The target is a YdhG-like domain-containing protein from Propionibacteriaceae.

Target sequence: MAENKPQTVDEYVESVPAASREHFDELRRLARESLPAATEVLGYGILGYQVPGRKGRAYISGWRDHVAIYPIPGDDELAAELAPFQRGKGTLWFTLTEPLPAELIRRTLRALLG

Starting antibody Fv, each chain numbered sequentially: VH: QVQLVQSGAEVKKPGSSVKVSCKASGYTSEDYFFSWVRQAPGQGLEYLGIILLYNGLTNYNEKFKGRVTITADKSTSTAYMELSSLRSEDTAVYYCARQGPIDYYDDDDSAVWGQGTMVTVSS VL: DVVMTQSPLSLPVTLGQPASISCRSSQSLVDGNTLAYLYWFQQRPGQSPRRLIYEVSNRASGVPDRFSGSGSGTDFTLKISRVEAEDVGVYYCMQRDLWSWTFGQGTKLEIK

Folding the sequences together gives this model.
């Protein structure tokens, strides 16, 4: 019997591929640290962060060959610094073969929801 | 170029089951999803369900819950859709389609559709 | 559950003239940070559907630049700047999250 899609945050986190486990866990840690008022939720089938009473969310995901943050923050200067990681209109894409740029990611998450 | 090749047309009696296959010919990543969509004659597109090839996790349209089962064999890059307890209103062309992760960032995430499999349910 | 509603359902157009198709969702597709997973598909007579537009406004590979998508929130539009004979077919909008697809009813484009 095929298993159903993840229906909770814990189920999503468990479904993240082993290859991206380390990067994803680091990304999640950075999100919790950067967004202490946010709660973790499922949105679009991935891990989201939202502050109760505020509009907007930030999302993180883990795949076999990368981890990602969504969306791009609106600050033009920060968006320019993030351009090397941008894929499409709304994805920040981070390879598993390099360390995460932790300070840049903290600034990004705070700009999205901080 | 990736192509999705589906199994051939089928004629089935009410109450029976049908299993349609969808094989990717050419390269495909295990991070891709295979979706199943049907189109009754003269009607629009109707989503049935989806599977992530990498881990076999699925989701189904509630309308078909209990009747549809989607599986995959990642060693052959093949997805399968089985619809049970067939009725005449299940007569349709059944399509598979693949799609990459959400928030695609290049053209390789273009949805590719199979050629369709006509399933006719008649007494 | 998201419901996608297209208008018009039938669109006769004079060759060479513009065409516009609307798609409205029952819920906002834009998260407060401007993510929208809205797609447009074209189905020519007797063919499988093909993707025209992904993420509201990005043309898929091989799609002519006369096709454009726009919109936000609950309202989205596909435009064809100059309709050609090969554009005859049915156009569907589709909303996606990671695990589900929801189609509009389709808009049949015909040359009058």
């Amino acid at each position: 019997m095929a298993e159903n899609k993840p229906q909770t945050v814990d189920e999503y986190v468990e479904s993240v591929p082993a290859a991206s486990r380390e990067h994803f866990d680091e990304l999640r840690r950075l999100a919790r640290e950067s967004l202490p008022a946010a709660t973790e939720v499922l949105g679009y089938g991935i891990l989201g962060y939202q502050v109760p009473g505020r509009k907007g969310r930030a999302y993180i995901s883990g795949w076999r060959d990368h981890v990602a943050i969504y969306p791009i923050p609106g600050d033009d200067e920060l968006a320019a610094e993030l351009a090397p990681f941008q894929r499409g209109k709304g994805t920040l894409w981070f390879t598993l073969t390099e360390p995460l740029p932790a300070e840049l990611i903290r600034r990004t998450l705070r700009a999205l929801l901080g | 170029q990736v192509q999705l090749v589906q199994s051939g047309a089928e004629v089935k009696k009410p109450g029976s089951s049908v299993k349609v296959s969808c094989k990717a010919s050419g390269y495909t990543s295990e991070d891709y999803f295979f979706s199943w969509v049907r189109q009754a004659p003269g009607q629009g597109l109707e989503y049935l369900g989806i599977i992530l090839l990498y881990n076999g996790l699925t989701n189904y349209n509630e309308k078909f819950k209990g009747r549809v089962t989607i599986t995959a064999d990642k060693s052959t890059s093949t997805a399968y859709m089985e619809l049970s307890s067939l009725r005449s209103e299940d007569t349709a062309v059944y399509y598979c389609a693949r799609q990459g992760p959400i928030d695609y960032y290049d053209d390789d995430d273009s949805a590719v559709w199979g050629q369709g499999t006509m399933v006719t349910v008649s007494s | 559950d998201v419901v996608m509603t297209q208008s018009p359902l039938s669109l006769p157009v004079t060759l060479g003239q513009p065409a516009s198709i609307s798609c409205r969702s029952s819920q906002s597709l834009v998260d407060g940070n401007t993510l929208a997973y809205l797609y447009w598909f074209q189905q020519r007579p007797g063919q499988s559907p093909r993707r025209l537009i992904y993420e509201v406004s990005n043309r898929a590979s091989g799609v002519p630049d006369r096709f454009s998508g726009s919109g936000s929130g609950t309202d989205f539009t596909l435009k064809i700047s100059r309709v050609e004979a090969e554009d005859v077919g049915v156009y569907y909008c589709m909303q996606r999250d990671l695990w589900s697809w929801t189609f509009g009813q389709g808009t049949k484009l015909e040359i009058k």

All structures and binding outcomes here are computer predictions, not measurements.

What does heavy I102P with light N33L/N58D do?

It is predicted to strengthen binding and becomes the working design. Light L33 trades asparagine's hydrogen bond to the target R57 backbone for packing against target Y44, Y59 and Y70, whose rings suit a nonpolar side chain. Light D58 turns a contact with target K89 into a salt bridge, while heavy P102 only grazes target Y70. Their separate contributions are unknown.

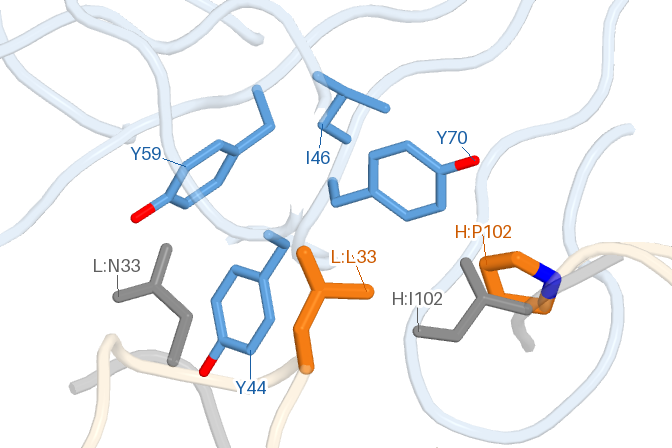
Light N33L and heavy I102P near target Y44, Y59 and Y70, with old side chains gray, new ones orange and target residues blue. Dashes in these pictures mark polar contacts in a single prediction; only those that persist from model to model count as bonds in the text.

How does heavy D31Y fare?

It underperforms the working design in silico. Tyrosine still meets target R64 and removes a like charge near target D65, but heavy F33 loses target W63 and heavy Y54 loses R64. The larger ring may displace its neighbors.

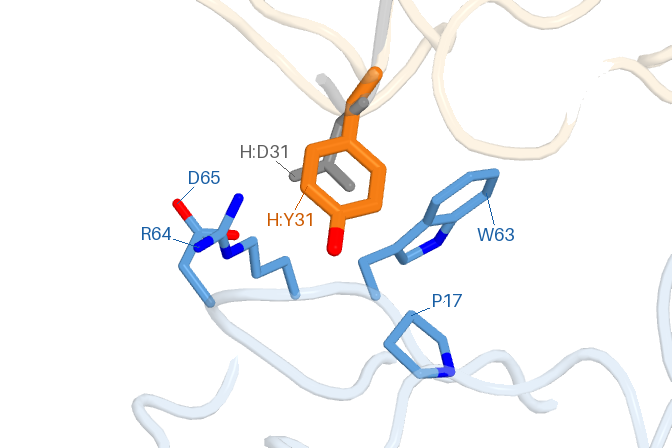
Heavy D31Y beside target W63, R64 and D65.

What about heavy D31W with light L33Y?

Predicted binding is greatly reduced. Heavy W31 rests on target P17 and R64 while heavy Y54 loses both, again suggesting crowding. Light Y33 exchanges target Y70 for P71 and may share the blame.

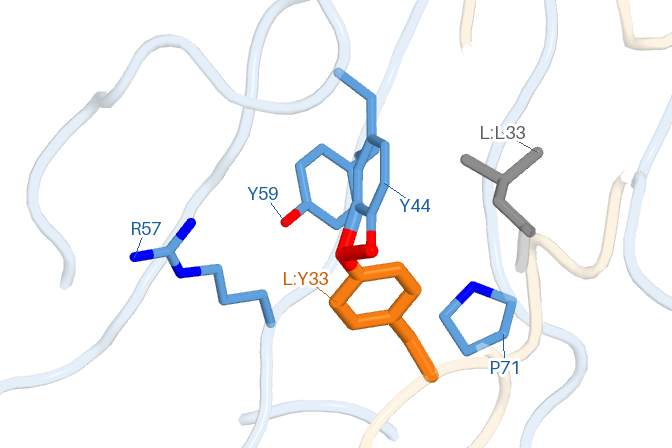
Light L33Y near target Y44, Y59 and P71.

What happens with heavy L57W and light W99R?

Predicted binding is about unchanged, and neither change is kept. Heavy W57 leaves target E3 and P6 for W63, and light R99 gives up tryptophan's packing on target K5 and P6. The antibody sits differently, so this says little about tolerance in the original orientation.

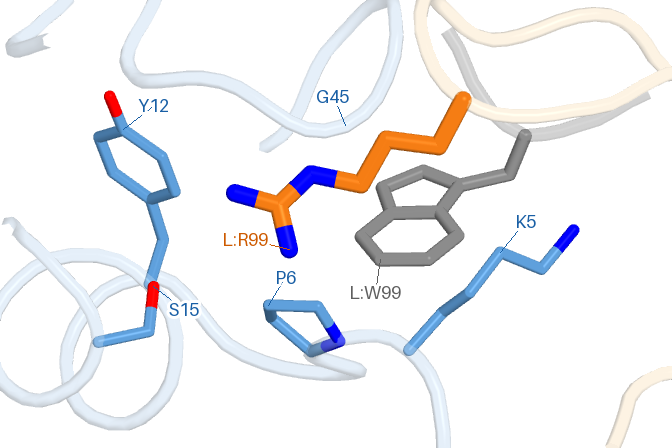
Light W99R near target K5, P6, Y12 and S15.

How does heavy Y54K/D103S compare?

It is predicted to be very harmful, and the antibody shifts. Lysine loses the tyrosine's packing against target P17 and R64. Serine makes no lasting contact where aspartate hydrogen-bonds to target W63, H66 and Y70. Either loss, or their combination, could be responsible.

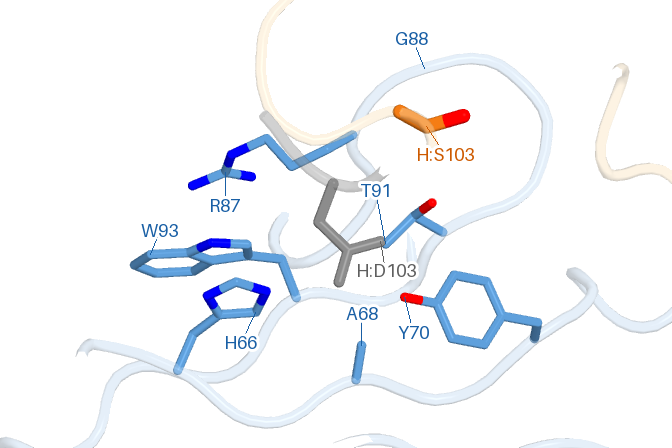
Heavy D103S near target H66, Y70 and T91.

And heavy D103G/Y104S?

This variant outperforms the working design in silico and replaces it. Glycine drops aspartate's hydrogen bonds and only brushes target R87 and T91, while serine loses tyrosine's contacts with target D65 and H66. Heavy D31 gains a hydrogen bond to the target R64 backbone. The contacts hardly explain the gain; perhaps the loop settles more easily or avoids burying a charge.

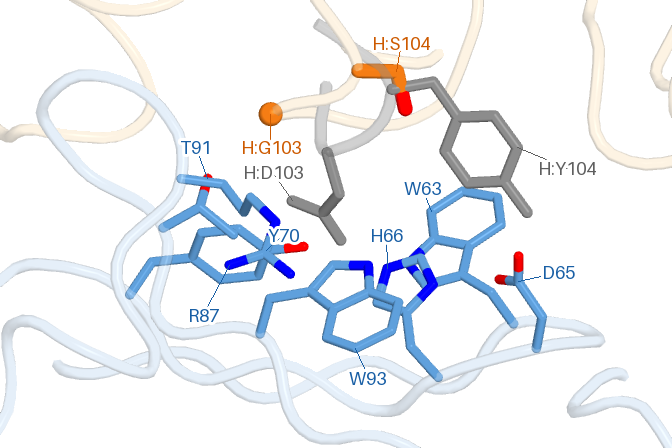
Heavy D103G/Y104S near target D65, H66, Y70 and T91.

What comes of heavy S104Y with light L33N?

The pair is predicted to be harmless but is not kept. Heavy Y104 regains its hydrogen bond to target D65 and packing on H66. Light N33 leaves the target's aromatic patch for G56, while light L35 picks up target Y44 and I46, possibly compensating.

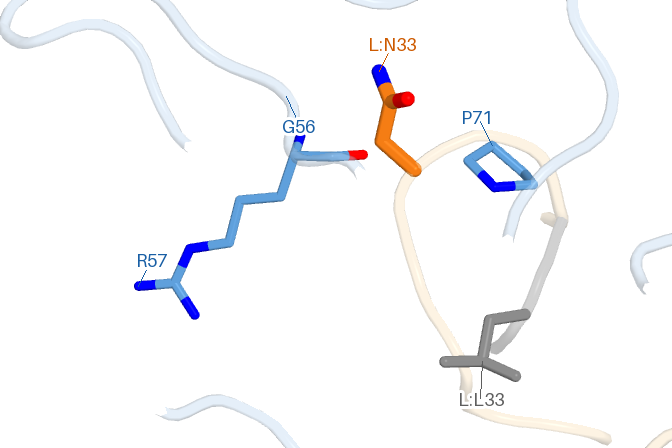
Light L33N near target G56, R57 and P71.

What is the effect of heavy N59T with light T34L?

Together they are predicted to weaken binding. Heavy T59 keeps target K5 and adds E3, and light L34 reaches target Y44 where threonine has no stable partner. Light E55, however, loses its packing on target K89, which may outweigh these additions.

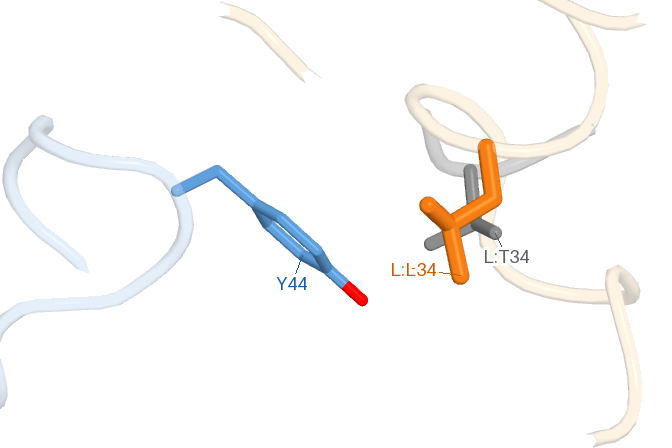
Light T34L beside target Y44.

How about heavy S104Y with light L98I?

Predicted binding is essentially unchanged, so the working design stands. Heavy Y104 again engages target D65 and H66, and light I98 keeps target W63 while adding I46. With tyrosine twice restored at no net cost, heavy G103 seems the likelier source of the earlier gain, though no variant isolates it.

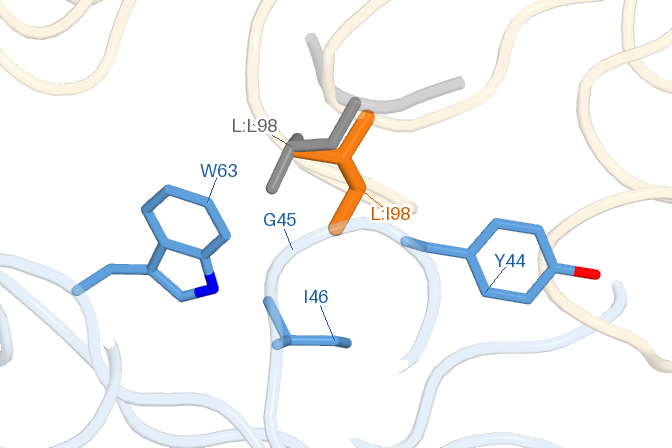
Light L98I near target I46 and W63.

What does heavy E30R do?

It is predicted to be helpful and joins the working design. A salt bridge to target R64 gives way to one with target D65. A positive charge plausibly fits because D65 lies near the acidic heavy D31. Elsewhere, light L35 gains target Y44 and Y70 as light L33 loses Y44.

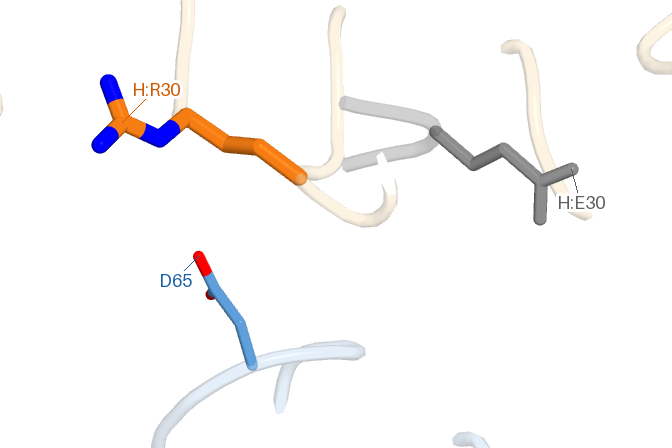
Heavy E30R beside target D65.

Where does heavy R30D/G103D with light L33N lead?

It underperforms by a wide margin in silico. Heavy D30 forfeits the salt bridge to target D65. Heavy D103 hydrogen-bonds to target T91, but heavy P102 loses target Y70. Light 33 makes only glancing contact either way, so the two added acids are the likelier cause.

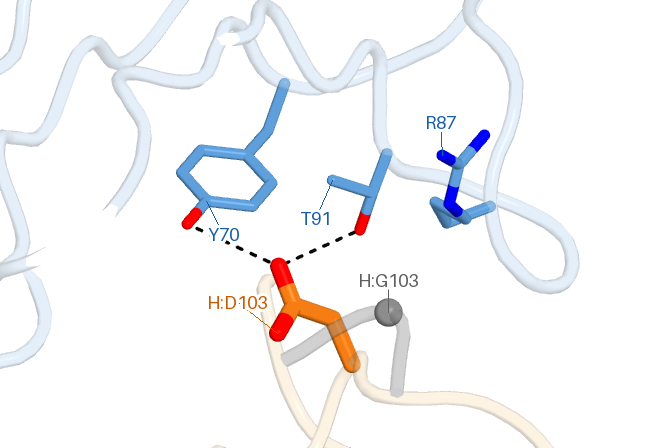
Heavy G103D near target Y70, R87 and T91.

How does heavy Y54R fare?

It is predicted to be harmless, without a gain, and tyrosine stays. Arginine preserves the packing on target P17 and R64 and adds a hydrogen bond to the target S15 backbone, though heavy L57 loses target E3. A ring appears unnecessary if that packing survives.

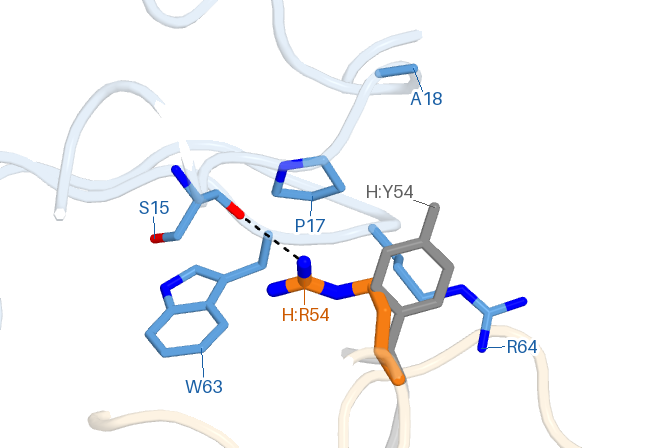
Heavy Y54R near target S15, P17 and R64.

And light W99Y?

Predicted binding is sharply reduced. Tyrosine retains target K5 and P6 and adds G45, but heavy L57 and T58 lose their contacts with target E3, and T58 gains a backbone bond to target N4. The larger tryptophan may hold the target's N-terminal segment in place against the heavy chain.

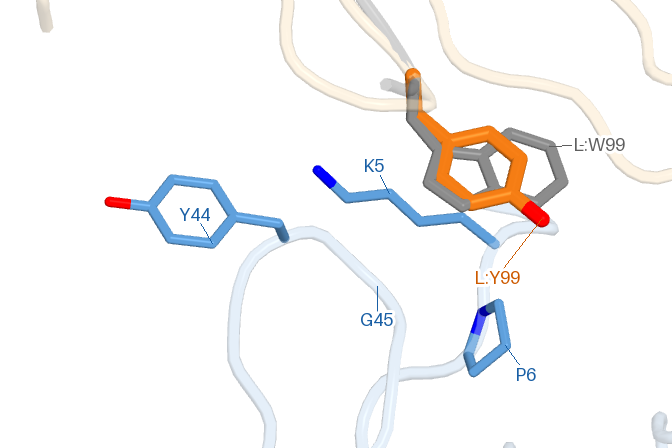
Light W99Y near target K5, P6 and G45.

What happens with heavy Y27W/F33I?

The pair is predicted to weaken binding greatly. Isoleucine loses phenylalanine's contact with target W63, and the bridge from heavy R30 to target D65 disappears. Heavy 27 has no lasting target contact with either residue, which points toward the missing ring at 33, though W27 could distort the loop.

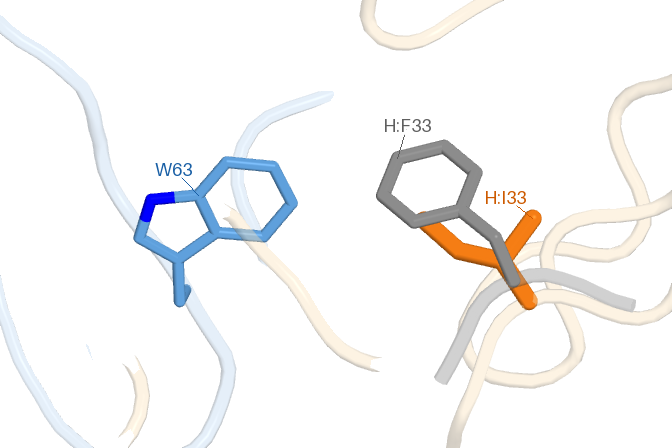
Heavy F33I beside target W63.

What about light S57Y?

It underperforms in silico. Serine's hydrogen bond to target K89 becomes simple packing, and light E55 loses its backbone hydrogen bond to that lysine. Despite new heavy-chain contacts with target W63 and R64, a small polar partner for K89 seems to matter more.

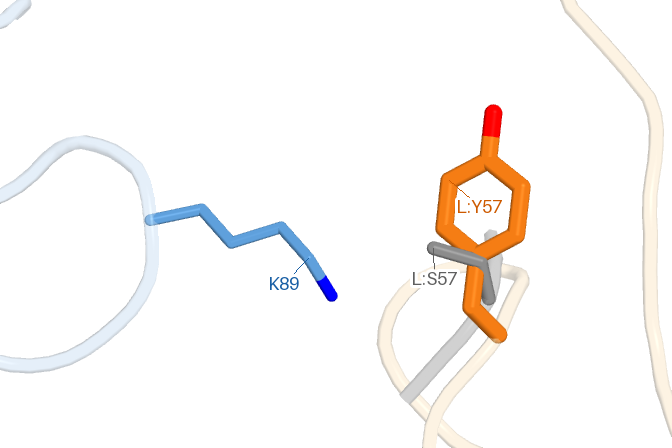
Light S57Y beside target K89.

Which design is best overall?

The working design carrying heavy E30R/I102P/D103G/Y104S and light N33L/N58D far outperforms the start in silico, with a confidently modelled interface.

Its sequence: VH: QVQLVQSGAEVKKPGSSVKVSCKASGYTSRDYFFSWVRQAPGQGLEYLGIILLYNGLTNYNEKFKGRVTITADKSTSTAYMELSSLRSEDTAVYYCARQGPPGSYDDDDSAVWGQGTMVTVSS VL: DVVMTQSPLSLPVTLGQPASISCRSSQSLVDGLTLAYLYWFQQRPGQSPRRLIYEVSDRASGVPDRFSGSGSGTDFTLKISRVEAEDVGVYYCMQRDLWSWTFGQGTKLEIK

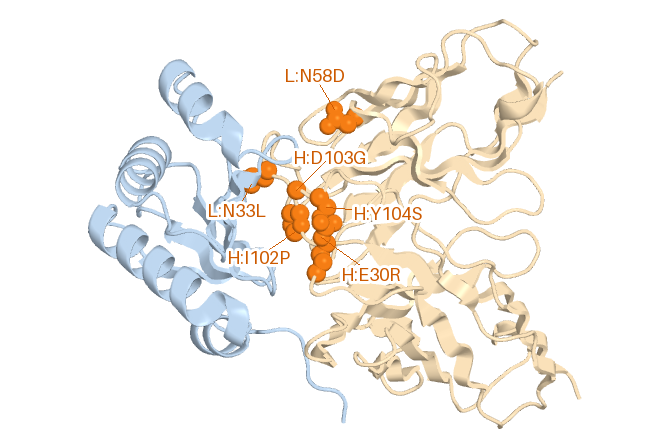
The final complex, with the target pale blue, the binder pale orange and side chains differing from the start as orange spheres.

What does this target want from a binder?

Around target W63, R64 and D65, the predictions favor a positive charge at heavy 30, compact aspartate at heavy 31, probably an aromatic ring at heavy 33, and tyrosine or arginine at heavy 54. Along the target's N-terminal segment, they favor light W99 alongside backbone pairing by heavy T58. Light L35 supplies nonpolar cover for target Y44, I46, Y59 and Y70, with heavy P102 also on Y70, while light E55, S57 and D58 give target K89 acidic and small polar partners.

The predictions lean toward glycine at heavy 103, and against large rings at heavy 31 or light 57, an acid at heavy 30, and tyrosine at light 99. Added contacts often bring no predicted benefit when existing ones are lost.